The target is a bacterial DUF1788 domain-containing protein.

Target sequence: MGWLEVMRKLEDKVTATLRGHYHPLDGVPFFRVQYPPQQEHKALLEFRSLAQRLRQAGWHVESISLTEVLRETLIEMLNCPPKKLRERLEELETERERHELQTMLSEHLPERLAEKLFEKLGELPQNSIIILLRTGALFPFVRPSALLSRLEGRINCIVILAYPGMTLGELLEAPPASLHSGYYRGETICWE

Starting minibinder sequence: SEEEKAIKKGVKKYLERKGKSEKEIKRITSMSLDDLYKYYLQLSKKDKEKFEKGVTIPLAQLN

Folding the sequences together gives this model.
Amino acid sequence: MGWLEVMRKLEDKVTATLRGHYHPLDGVPFFRVQYPPQQEHKALLEFRSLAQRLRQAGWHVESISLTEVLRETLIEMLNCPPKKLRERLEELETERERHELQTMLSEHLPERLAEKLFEKLGELPQNSIIILLRTGALFPFVRPSALLSRLEGRINCIVILAYPGMTLGELLEAPPASLHSGYYRGETICWE
Amino acid sequence: SEEEKAIKKGVKKYLERKGKSEKEIKRITSMSLDDLYKYYLQLSKKDKEKFEKGVTIPLAQLN
């Protein structure tokens, strides 16, 4: 299935959901688009084009790069100016007290990333469409399925997850029992 | 992807600091991210923290 068909199918499902004509699996409007990592550049262009089409149709659409969420979170945690982040990270890598940094990041970064994303999502208009890009930035702190599970029932937005292949661990680590226990992971549309 | 490359760059540095051989480093950095996540899950708490730091820095430096 090529990009034209993937994006057409995705757009149709998203639009039908917003208009009340489609009920996503278990009533959670989360859509995962899975593609080979080699397609990442094309995927980013395709998601940008989709966002433009949805905006032209009158919907509120936000594209959120998870690499930017990571950077913003680290800026807050390290209490540094944005332009100083690279320098600060290099200093912390070489500091004698590296264990304390490692412990702080391990203990707080996963929750701080999720909280930053919640803040961005919680302020959006009803029926907004959220496109999450560059989900590799969550590795290994926050699994995409865990993030989506935490969003379930807390927001009234459509979430589109750009997922570069089967290489992000979580999808292959998801046990069948979690799928049978009613734990929801959203709908998947595969590029192939 | 850029994220996978950054992750593996950080993992390579972590493994070098642990004193792993070139052969072992090549084996681990050639894993899929799924297998790499399984490798990460088996690490001690202290090693998980070092692994996490090693990955976070190059990820935060992506454009």

All structures and binding outcomes described here are computed predictions, and none has been measured.

The first candidate carries N63D and is far inferior to the starting design by the score. Asn63, the binder's last residue, makes a backbone hydrogen bond to target Arg134, whereas the mutant cannot be placed reliably on the target. Aspartate could make the same backbone bond, so that contact does not explain the result. The starting design remains the current lead.

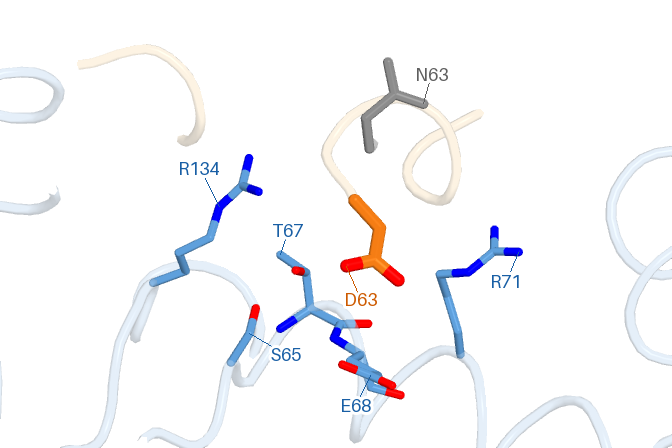
N63D is overlaid on the earlier pose near target Thr67, Glu68, Arg71 and Arg134, with the old side chain gray, the new one orange and target residues blue. In every panel, a dashed line is a polar contact in that particular model; the description keeps to bonds found in a majority of the models.

E4D, in the binder's first helix, also scores as far inferior. Glu4 only grazes target Pro37, yet the shorter side chain leaves no dependable model of the complex. Aspartate favors helices less than glutamate does, which may matter more than that faint contact.

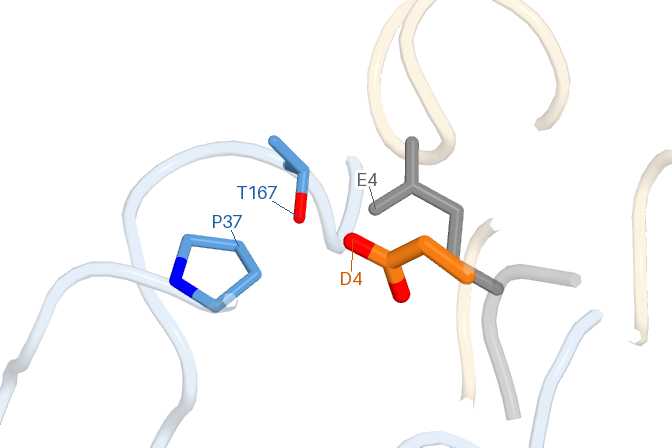
E4D is laid onto the earlier pose beside target Pro37 and Thr167.

With D34S, in the binder's third helix, the candidate is far inferior to the current lead. Asp34 rests against target Thr167 and hydrogen-bonds to the backbone of target Leu168. With serine, the binder's placement becomes uncertain, possibly because it lacks the carboxylate and its negative charge.

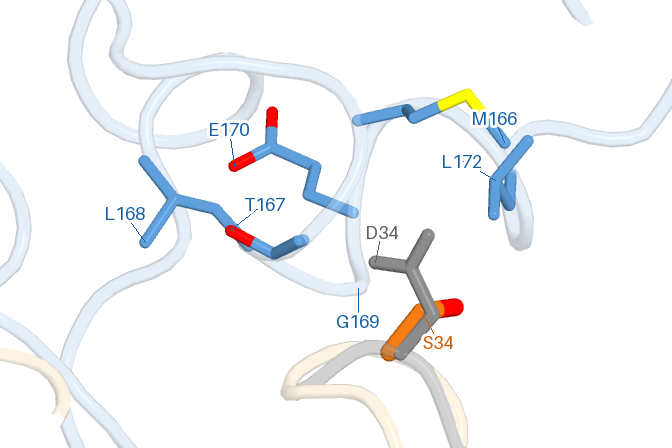
D34S is superimposed on the earlier pose near target Met166, Thr167 and Leu168.

The next candidate combines K50H and K53L in the binder's fourth helix and is far superior by the score. His50 merely brushes target Gln102, as Lys50 does. Leu53 keeps the lysine's contacts with target Leu92 and Gln102 and adds Glu93. Elsewhere, binder Lys45 gains a salt bridge to target Glu107, while binder Ile57 and Leu62 meet target Glu90 and Thr67, respectively. A compact hydrophobic side chain plausibly suits the surface around target Leu92, but neither mutation is tested alone, so the credit belongs to the pair. Both are carried forward in the new current lead.

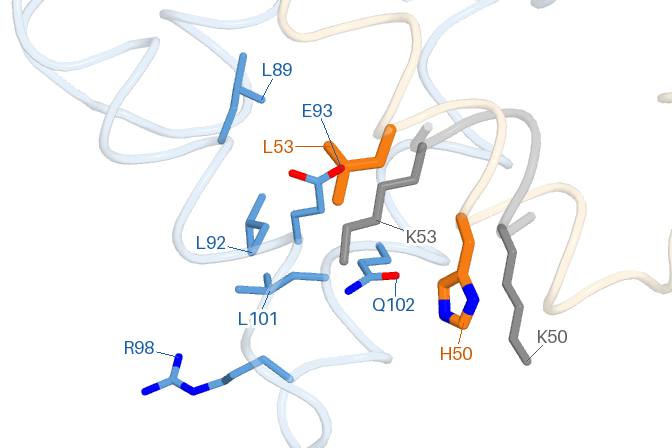
K53L and K50H are shown with target Leu89, Leu92, Glu93 and Gln102.

Against this lead, K38W is far inferior. Lys38, in the binder's third helix, has no consistent contact with the target, and tryptophan only just reaches target Pro175. These contacts do not account for the loss, though trading a charge for a large, possibly exposed ring could be unfavorable.

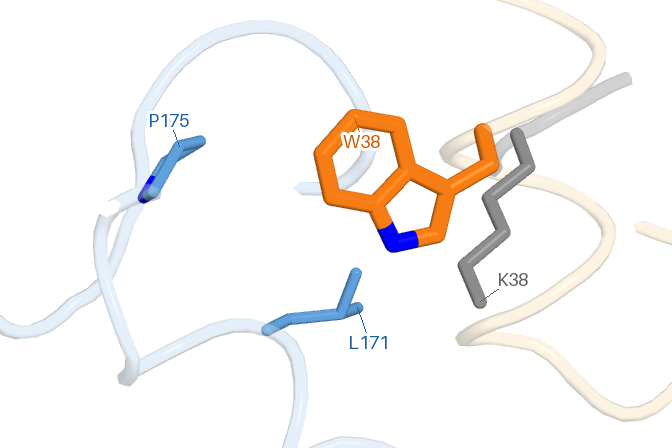
K38W appears with target Leu171 and Pro175.

Pairing D34E with E49D gives a candidate that is far inferior by the score. In the current lead, binder Asp34 only skims target Met166, Thr167 and Leu168. Binder Glu49, in the fourth helix, hydrogen-bonds to target Thr103 and lies against both it and Ser106. The double mutant has no trustworthy pose. Shortening Glu49 may put the hydrogen bond out of reach, but this candidate cannot separate the two mutations.

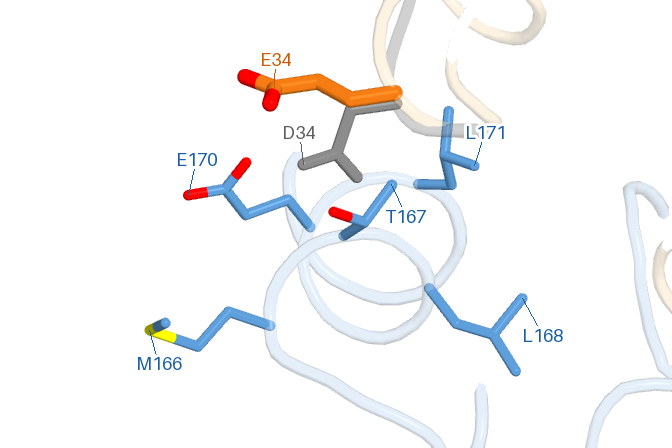
D34E is shown near target Met166, Thr167 and Leu168.

S1M is level with the current lead by the score. At the binder's N-terminus, Ser1 touches target Glu40, and methionine extends to target Pro37 and Pro164 as well. Extra contact at a presumably flexible chain end seems to be worth little, and the mutation is not kept.

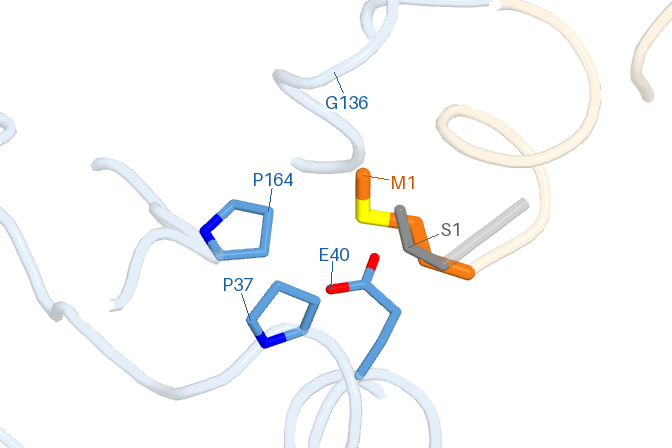
S1M is drawn among target Pro37, Glu40, Gly136 and Pro164.

N63D returns, now on the current lead, and is again far inferior. Binder Asn63 still makes its backbone hydrogen bond to target Arg134, and aspartate again leaves the pose unresolved. The same result in two backgrounds suggests that an extra negative charge beside the terminal carboxylate is unwelcome.

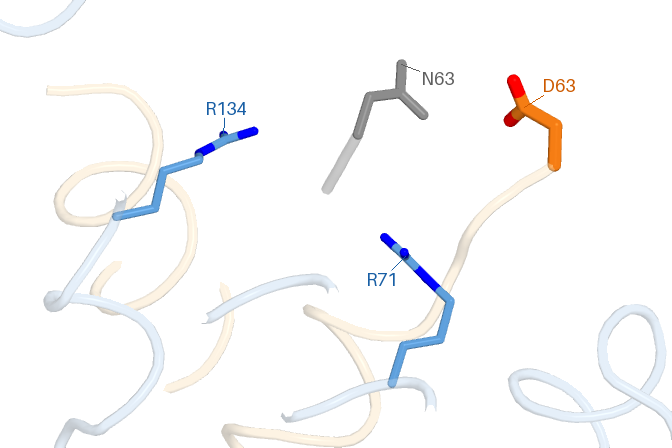
N63D is overlaid on the earlier pose beside target Arg71 and Arg134.

The score finds L33W about equal to the current lead. Leu33, in the binder's third helix, makes only glancing contact with target Phe139, while tryptophan settles against that ring. The fuller contact brings no predicted gain in binding, so leucine stays.

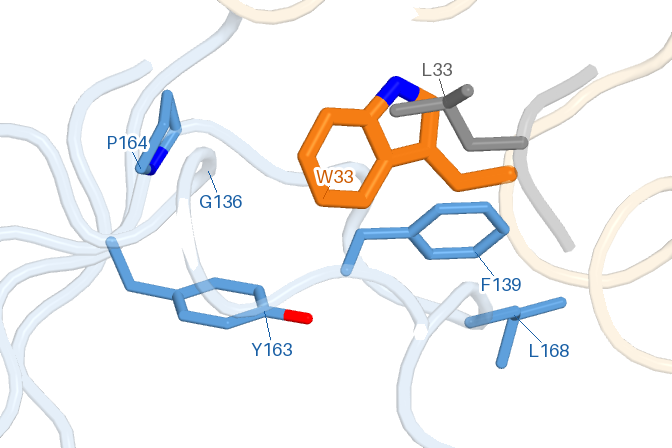
L33W is shown with target Phe139, Tyr163, Pro164 and Leu168.

K13N, in the binder's first helix, proves far inferior. Lys13 forms a salt bridge with target Glu93, and with asparagine the binder finds no convincing position. A short, neutral side chain cannot make that bridge, which is the likely cause.

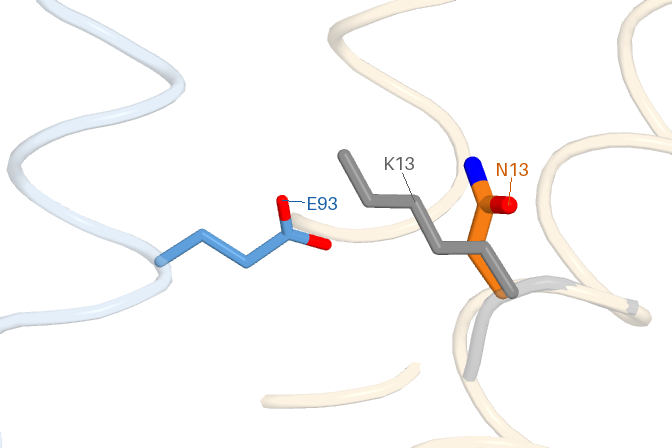
K13N is laid onto the earlier pose next to target Glu93.

By the score, E52A is far inferior to the current lead. Glu52, in the binder's fourth helix, hydrogen-bonds to target Ser106 and leans on Phe141. Alanine touches target Pro140 and Phe141 but gives up the hydrogen bond. Binder Leu53 and Ile57 also lose contact with target Glu93 and Glu90, respectively, suggesting that the glutamate helps seat the helix.

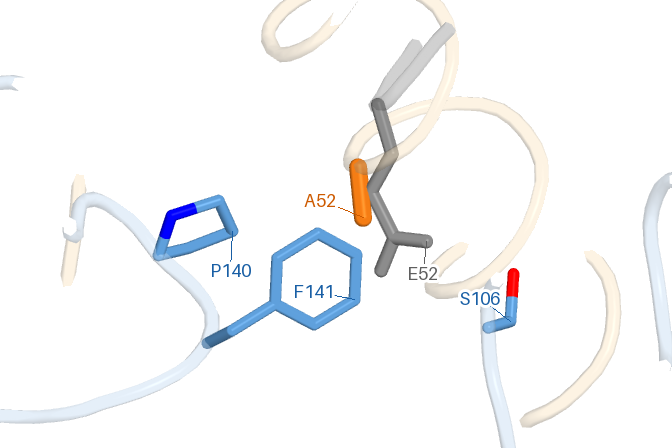
E52A appears beside target Ser106, Pro140 and Phe141.

The L53Y candidate is far inferior as well. Binder Leu53 lies against target Leu92, Glu93 and Gln102, whereas tyrosine meets Gln102 and Leu105 in a shifted pose. Binder Tyr37 picks up target Leu168, but binder Glu49 loses its hydrogen bond to target Thr103 and its packing against Thr103 and Ser106. The ring appears too bulky for a site that accepts lysine or leucine.

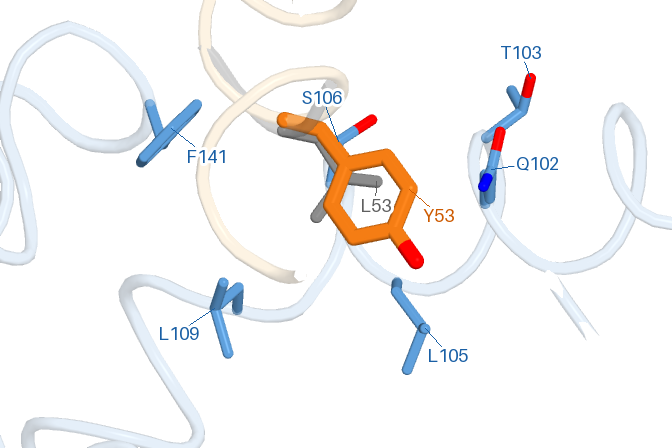
L53Y is shown with the old binder laid onto the new pose, near target Gln102, Thr103, Leu105 and Ser106.

Together, D34E and G54A score on a par with the current lead and are not kept. Binder Glu34 has no stable contact in place of the aspartate's faint ones with target Met166, Thr167 and Leu168. In the fourth helix, binder Ala54 grazes target Glu93 just as glycine does. Tolerance of D34E here points to E49D as the cause of the earlier pair's loss, unless G54A is compensating. It also fits the idea that charge matters more than exact contacts at position 34, although serine was tested on a different lead.

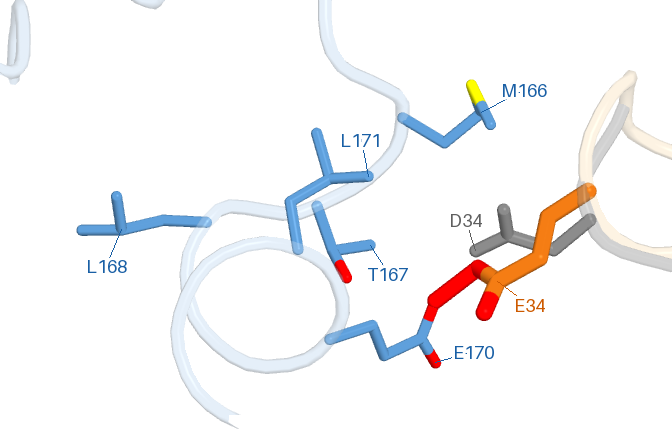
D34E is drawn with target Met166, Thr167, Leu168, Glu170 and Leu171.

L33I leaves the score essentially unchanged. Isoleucine sits more firmly against target Phe139 than binder Leu33 does, but binder Leu36 loses its own contact with that ring. One contact seems to replace another, and the current lead stands.

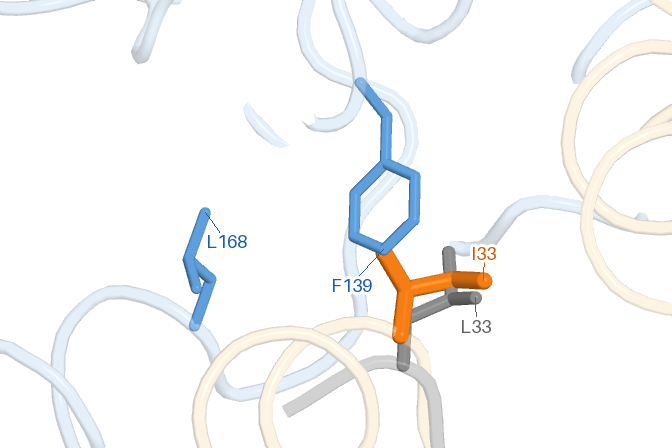
L33I is shown beside target Phe139 and Leu168.

Reversing a charge with R17E makes the candidate far inferior. Arg17, in the binder's first helix, lies along target Glu93 and forms a salt bridge with it. Glutamate would put two negative charges together, which probably explains why no reliable complex emerges.

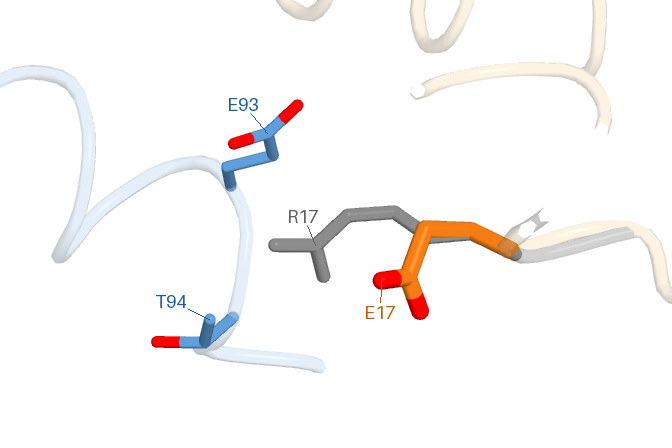
R17E is superimposed on the earlier pose near target Glu93 and Thr94.

A candidate with E2D and E3R, both in the binder's first helix, is far inferior by the score. In the current lead, Glu2 lightly touches target Arg134, while binder Glu3 forms a salt bridge with it and contacts target Gly136. Glu3 is also near the like charge of target Glu40, yet any relief from that repulsion is not enough to give the mutant a credible pose. Placing arginine against target Arg134 is a plausible cause, though E2D may contribute.

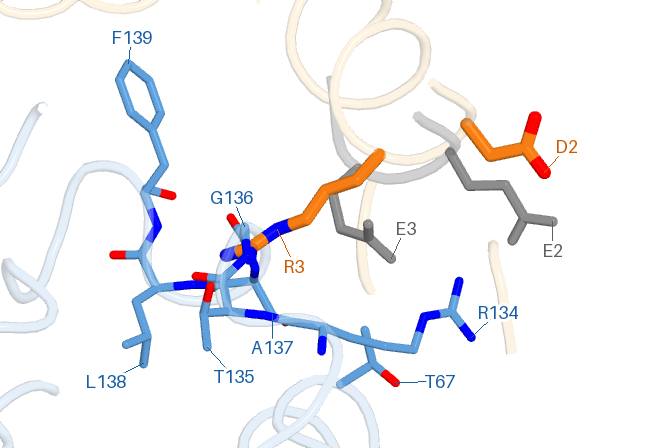
E3R and E2D are overlaid on the earlier pose near target Thr67, Arg134 and Gly136.

V55F, in the binder's fourth helix, comes out far inferior. Val55 has only marginal contact with target Phe139 and Pro140, and phenylalanine leaves the binder's position in doubt. Light contact need not mean spare room, and the ring may crowd the target or the binder's own core.

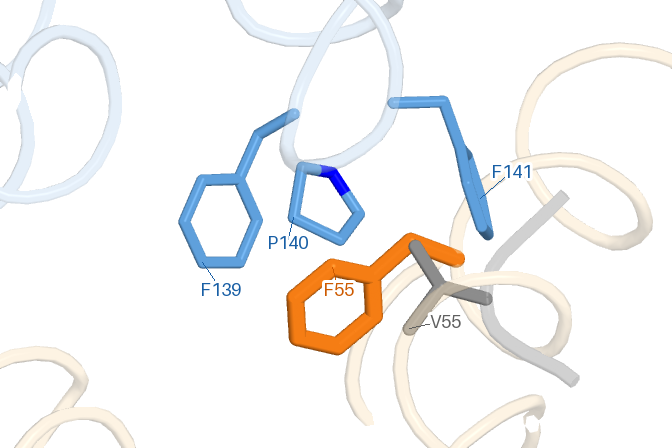
V55F is laid onto the earlier pose beside target Phe139, Pro140 and Phe141.

T56I is superior to the current lead by the score. Thr56, in the binder's fourth helix, touches target Leu74 and Leu89. Isoleucine keeps both and adds target Leu105, Leu109 and Phe141. It retains threonine's branched shape while replacing the hydroxyl with a larger nonpolar group, which likely fills this hydrophobic pocket better. The mutation is kept.

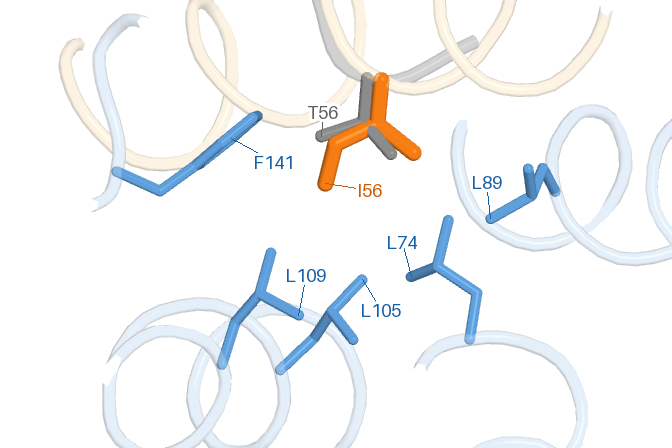
T56I is shown among target Leu74, Leu89, Leu105, Leu109 and Phe141.

The best design overall carries K50H, K53L and T56I. It is far superior to the starting design by the score, and its interface is predicted with confidence.

Final sequence: SEEEKAIKKGVKKYLERKGKSEKEIKRITSMSLDDLYKYYLQLSKKDKEHFELGVIIPLAQLN

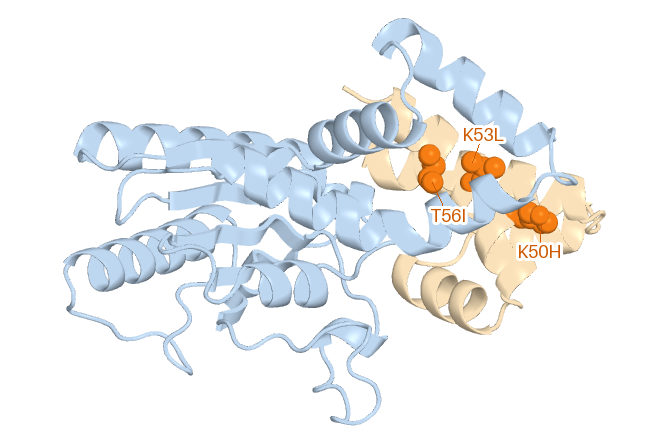
The whole final complex is shown with the target pale blue, the binder pale orange and the side chains that differ from the start as orange spheres.

The predictions favor a binder whose fourth helix presents medium-sized aliphatic side chains to the target's leucine-rich surface. Binder Ile56 sits among target Leu74, Leu89, Leu105, Leu109 and Phe141, with binder Ile57 against target Leu89 and binder Leu53, introduced together with His50, against target Leu92. A second nonpolar patch, target Phe139 and Pro140, is covered by binder Ile7, Leu36, Tyr37, Tyr40 and Phe51, none of which is varied here.

Around these patches, the predictions favor long, complementary polar side chains. Binder Glu49 and Glu52 hydrogen-bond to target Thr103 and Ser106, binder Glu2 and Glu3 pair with target Arg134, and binder Arg17 pairs with target Glu93. Binder Lys13 is also worth keeping, although its bridge to Glu93 does not appear in the final model, and binder position 34 seems best left acidic.

On the binder, the predictions disfavor the aromatic replacements tried at positions 38, 53 and 55, aspartate at 4 or 63, alanine at 52, and removing or reversing the positive charges that face target Glu93. Added contact at positions 1 and 33 makes no appreciable difference, so extra hydrophobic surface is expected to help most where it fills a pocket and leaves the neighboring polar contacts intact.